# Mutating a nanobody against a DUF370 protein

The target is a DUF370 domain-containing protein from Bacillota, possibly just one domain of it. The site combines helix, strand and loop, with hydrophobic side chains among charged ones.

Target: MFLHLGGSTVVEGKKIIAILNLEKGSAFKNLLNNNQNKKVEDVSEGKPKALVLTDDRIYITPISSLTLNKRAKEFFLL

Starting nanobody: QVQLVESGGGLVQPRGSLRLSCAASGFTDDILLMSWYRQAPGKEREMVSTILMFADAPNYSDSVKGRFTISRDNAKNTVYLHMNSLKPEDTAVYYCNAFYDGKSPWGQGTQVTVSS

Nothing here was measured: all structures and outcomes are computed. Numbering runs sequentially along each chain rather than following an antibody scheme. Every mutation is in the binder, and each round builds on the running best.

## Round 1: F to W at position 99

Binder F99, in CDR3, rests against target L22 and P48. How does a larger ring fare?

Result: The variant scores above the start and becomes the running best. W99 packs against target K47 and P48 and hydrogen-bonds to the backbone of L22. Tryptophan's ring NH, which phenylalanine lacks, probably helps anchor the loop.

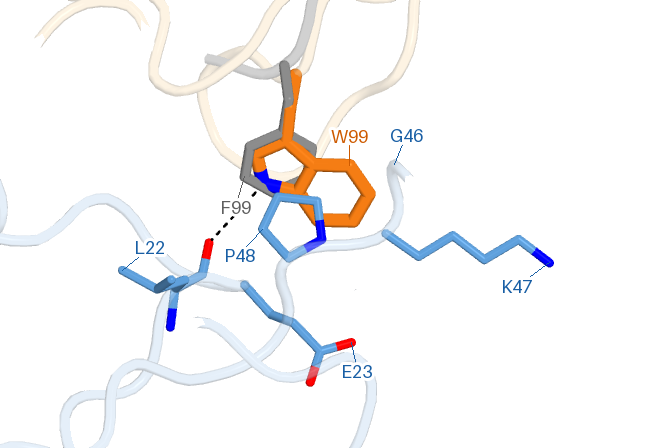
F to W at position 99 beside target L22, K47 and P48, with the old side chain gray, the new orange and the target blue. Dashes in these pictures mark polar contacts in a single prediction; the text goes by what most predictions agree on, which may be fewer bonds.

## Round 2: D to E at position 30, N to K at 59, W to Y at 99

In CDR1, D30 forms a salt bridge with target K29. In CDR2, N59 hydrogen-bonds to target D42's backbone, while W99 holds target L22, K47 and P48. What happens when all three change?

Result: This is a far poorer predicted binder. It has no reliable pose, so contacts cannot identify the cause.

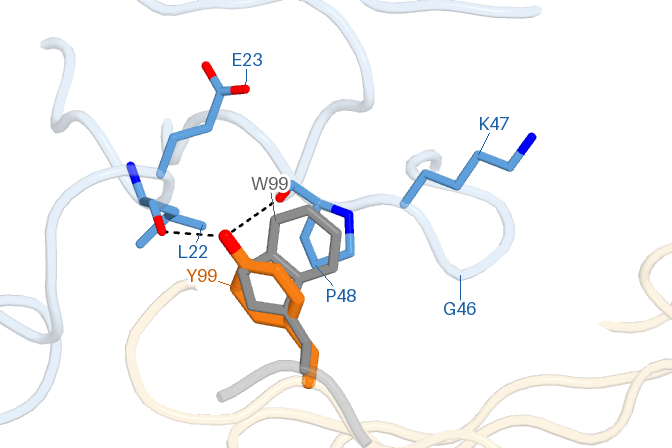
W to Y at position 99, near target L22, E23, K47 and P48.

## Round 3: N to K at position 59

N59 bonds to the backbone of target D42, an acidic residue. What does lysine do on its own?

Result: It scores below the running best, and its placement is uncertain. An opposite charge is apparently not enough here.

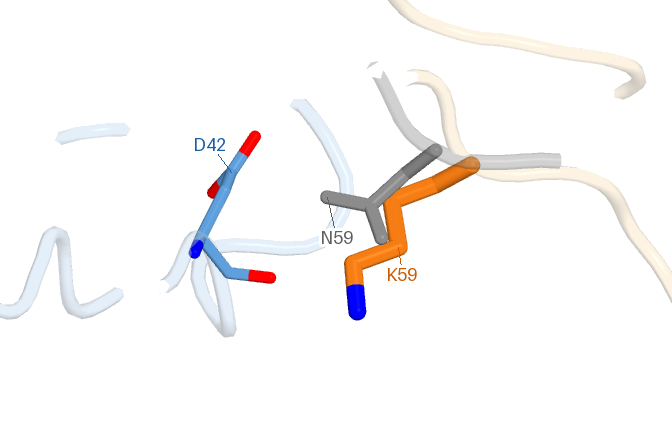
N to K at position 59, beside target D42.

## Round 4: N to K at position 59, W to Y at 99, G to D at 102

N59 and W99 have the contacts described above, and CDR3's G102 only grazes target L22 and E23. How does this combination compare?

Result: A far better predicted binder emerges, and all three mutations carry forward. D102 forms a salt bridge with target K49, despite lying near the like-charged E23. Y99 hydrogen-bonds to target E23 and packs against K47 and P48. K59 keeps the backbone bond to target D42 and also lies against it. Binder F54 gains target L22 and I60.

The other two mutations both appeared in round 2, so D102's salt bridge is a plausible source of the gain, though no variant isolates it.

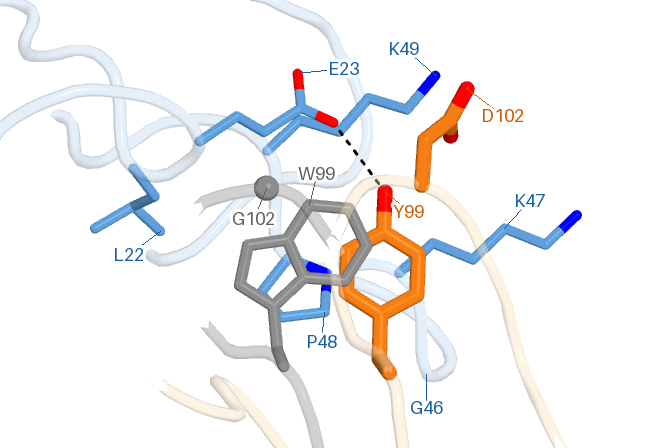
W to Y at position 99 and G to D at 102, near target E23, K47, P48 and K49.

## Round 5: F to Y at position 54, Y to F at 99, D to E at 102

CDR2's F54 sits among target L22, F28, L32 and I60. Y99 bonds to target E23, and D102 pairs with target K49. What follows from three conservative swaps?

Result: The design scores far below the running best, with no dependable pose. A hydroxyl added among hydrophobic residues, a hydroxyl removed near an acid, or a lengthened acid could each be responsible.

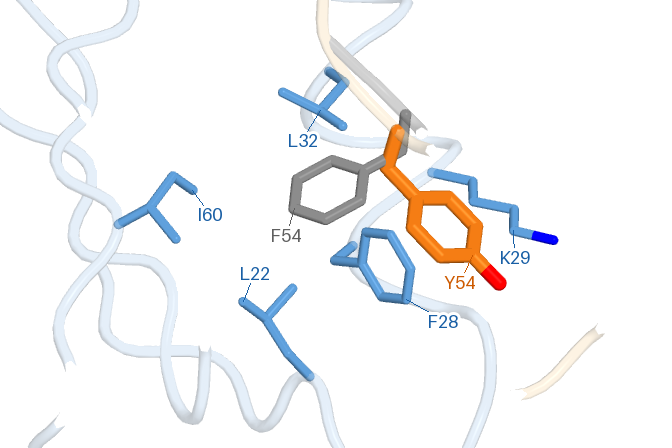
F to Y at position 54, overlaid on the earlier pose among target L22, F28, L32 and I60.

## Round 6: K to L at position 59

K59 lies against target D42 and bonds to its backbone. How does a hydrophobic replacement do?

Result: Leucine makes a much poorer predicted binder, whose position is unresolved. Its side chain cannot hydrogen-bond and probably makes a poor neighbour for an aspartate.

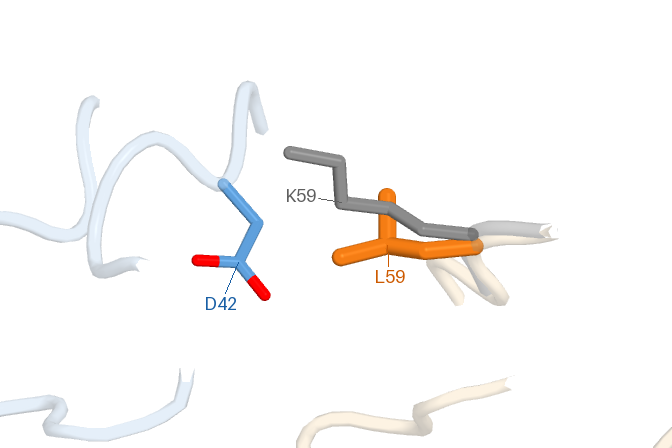
K to L at position 59, overlaid on the earlier pose beside target D42.

## Round 7: A to L at position 55, D to R at 102

CDR2's A55 touches target V40, and D102 pairs with target K49. What do added bulk and a reversed charge bring?

Result: The pair scores well below the running best. L55 reaches target L32 as well as V40. R102 lies against target E23, but has no salt bridge to K49 and approaches the positive K24. The charge reversal is a likely cost, though the leucine may contribute.

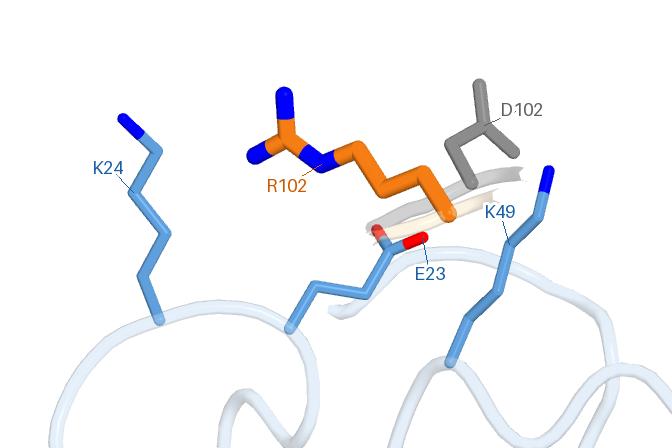
D to R at position 102, near target E23, K24 and K49.

## Round 8: L to R at position 52

CDR2's L52 nestles against target D42, P48 and I60. How does arginine suit this mixed setting?

Result: Predicted binding is far poorer, and no convincing pose emerges. Although an acid is nearby, a long charged side chain probably fits badly against proline and isoleucine.

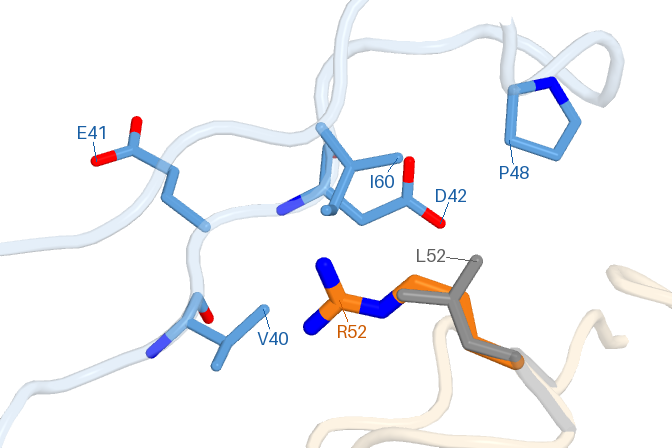
L to R at position 52, overlaid on the earlier pose near target D42, P48 and I60.

## Round 9: D to R at position 30, F to W at 54, Y to S at 99

D30 pairs with target K29, F54 fills the hydrophobic patch, and Y99 meets target E23, K47 and P48. Where does this trio land?

Result: It lands far below the running best and cannot be placed reliably. Charge repulsion at 30, crowding at 54 and lost packing at 99 are all possible causes.

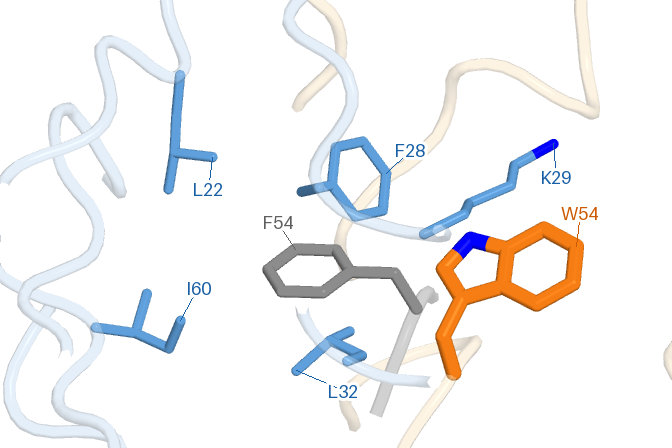
F to W at position 54, among target L22, F28, L32 and I60.

## Round 10: A to I at position 55, A to H at 57, Y to V at 99

CDR2's A55 and A57 both touch target V40, while Y99 covers target K47 and P48. What if the alanines grow and the tyrosine shrinks?

Result: The variant is a much poorer predicted binder, without a trustworthy pose. Space near target V40 may be limited, and valine lacks tyrosine's reach and hydroxyl.

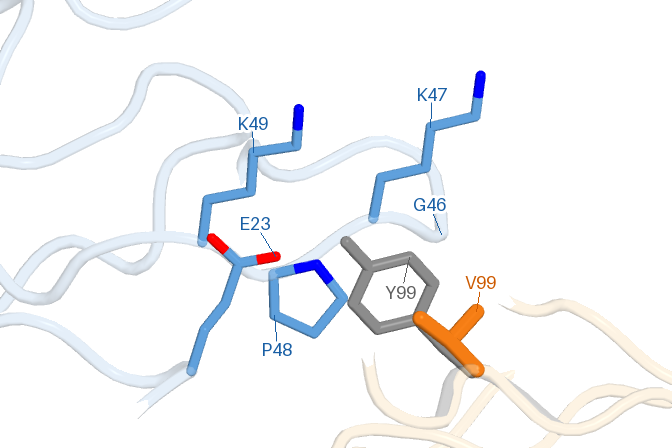
Y to V at position 99, overlaid on the earlier pose near target E23, K47 and P48.

## Round 11: L to M at position 33, A to I at 57

CDR1's L33 lies against target G46 and P48, and A57 against target V40. How do other hydrophobic side chains compare?

Result: They score far lower. Both keep their partners, but binder A55 loses target V40 and K59 stops packing against target D42. The bulkier I57 may displace CDR2.

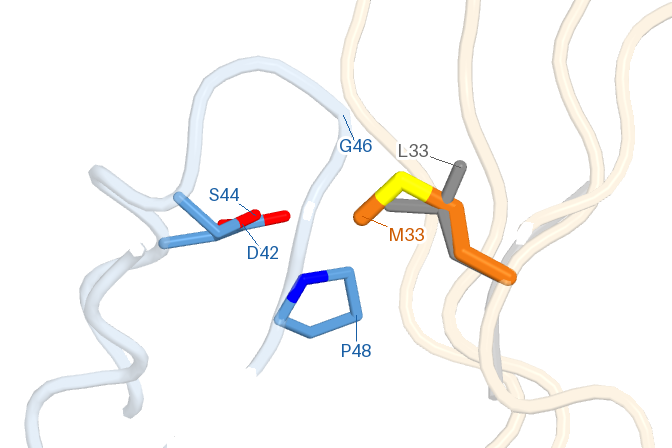
L to M at position 33, near target G46 and P48.

## Round 12: A to V at position 57, K to N at 59

A57 touches target V40, and K59 engages target D42. What comes of a modest enlargement and the original asparagine?

Result: This design falls far below the running best. V57 keeps target V40, but A55 again loses it, consistent with crowding. N59 hardly reaches target D42, so either mutation could matter.

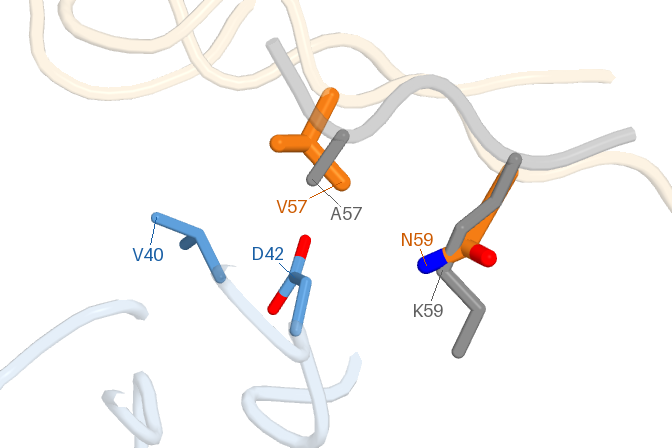
A to V at position 57 and K to N at 59, beside target V40 and D42.

## Round 13: A to K at position 57, Y to Q at 99

A57 meets target V40, and Y99 meets target E23, K47 and P48. How do two flexible polar residues perform?

Result: They give a far poorer predicted binder with an uncertain pose. Lysine may suit the target's valine poorly, and glutamine offers no ring to lay against its proline.

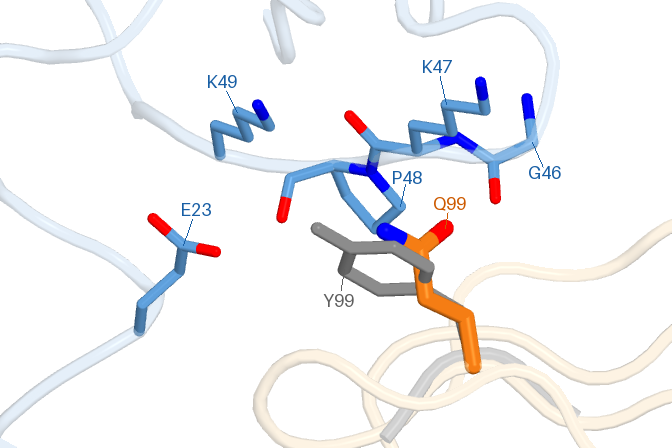
Y to Q at position 99, overlaid on the earlier pose near target E23, K47 and P48.

## Round 14: D to N at position 30, A to G at 57

D30 pairs with target K29, and A57 touches target V40. What does removing a charge and a methyl group do?

Result: The variant scores much lower and finds no settled pose. Glycine may loosen CDR2, but its effect cannot be separated from the lost charge.

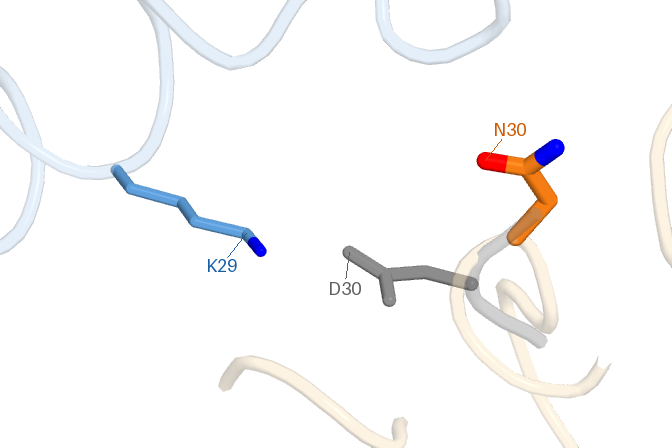
D to N at position 30, overlaid on the earlier pose beside target K29.

## Round 15: D to E at position 30, L to S at 33

D30 pairs with target K29, and L33 rests on target G46 and P48. How do a longer acid and a small polar residue fare?

Result: The design scores above the running best, and both mutations carry forward. S33 hydrogen-bonds to target G46's backbone while still touching P48, and binder framework residue M47 gains target E45. E30 has no lasting contact, and K59 loses its backbone bond. Serine's fit against the target loop plausibly outweighs these losses, though it is not tested alone.

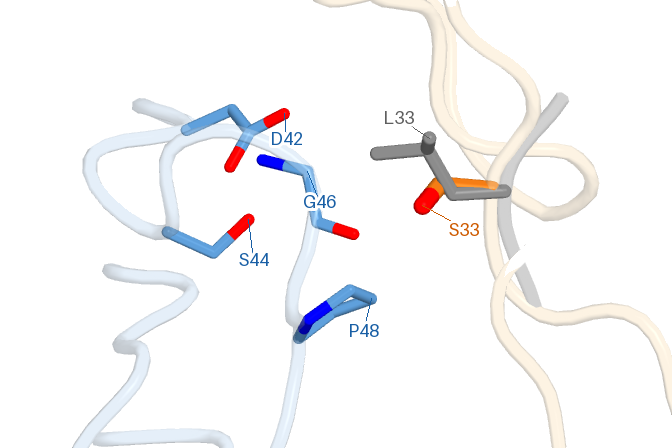
L to S at position 33, near target G46 and P48.

## Round 16: L to N at position 52, F to L at 54

L52 contacts target D42, P48 and I60, and F54 contacts target L22, F28, L32 and I60. What happens with a polar residue at 52 and a smaller one at 54?

Result: Predicted binding is much poorer, with no credible pose. Both mutations probably weaken the hydrophobic packing around target I60.

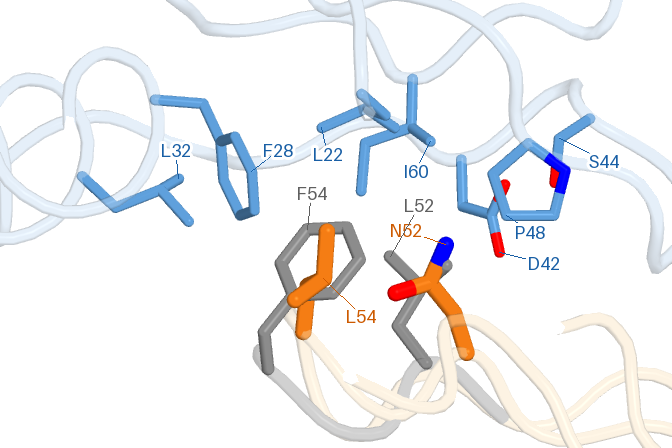
L to N at position 52 and F to L at 54, near target L22, F28, P48 and I60.

## The final design

The overall best comes from round 15. It scores far above the start, has a confidently predicted interface, and carries the new residues E30, S33, K59, Y99 and D102.

Final nanobody: QVQLVESGGGLVQPRGSLRLSCAASGFTDEILSMSWYRQAPGKEREMVSTILMFADAPKYSDSVKGRFTISRDNAKNTVYLHMNSLKPEDTAVYYCNAYYDDKSPWGQGTQVTVSS

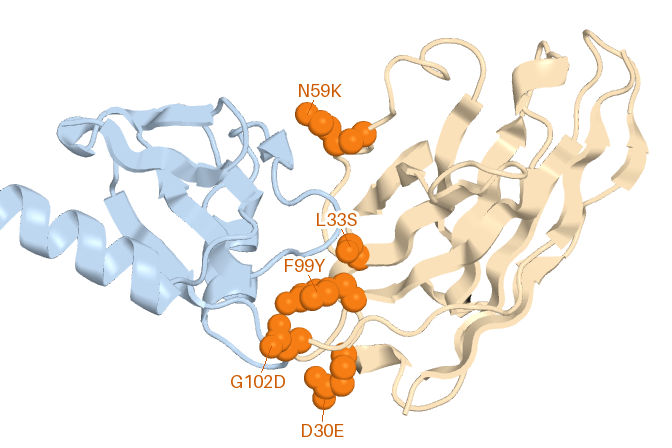
The final complex, with the target pale blue, the binder pale orange and side chains differing from the start as orange spheres.

## What this target wants

The predictions favor a hydrophobic CDR2, with L52 against target P48 and I60, F54 among target L22, F28, L32 and I60, and alanines at 55 and 57 against target V40. Binder L32 adds packing against target L22.

Around target G46 to K49, they favor a small hydrogen-bonding residue at binder position 33, an aromatic with a polar group at 99, and aspartate at 102 facing target K49. Lysine at binder position 59 depends on context, and the salt bridge from position 30 appears dispensable.

The clearest things to avoid are arginine at 52 and leucine at 59, each tested alone. Combined mutations also caution against replacing F54, enlarging the alanines, removing the ring at 99 or reversing the charge at 102.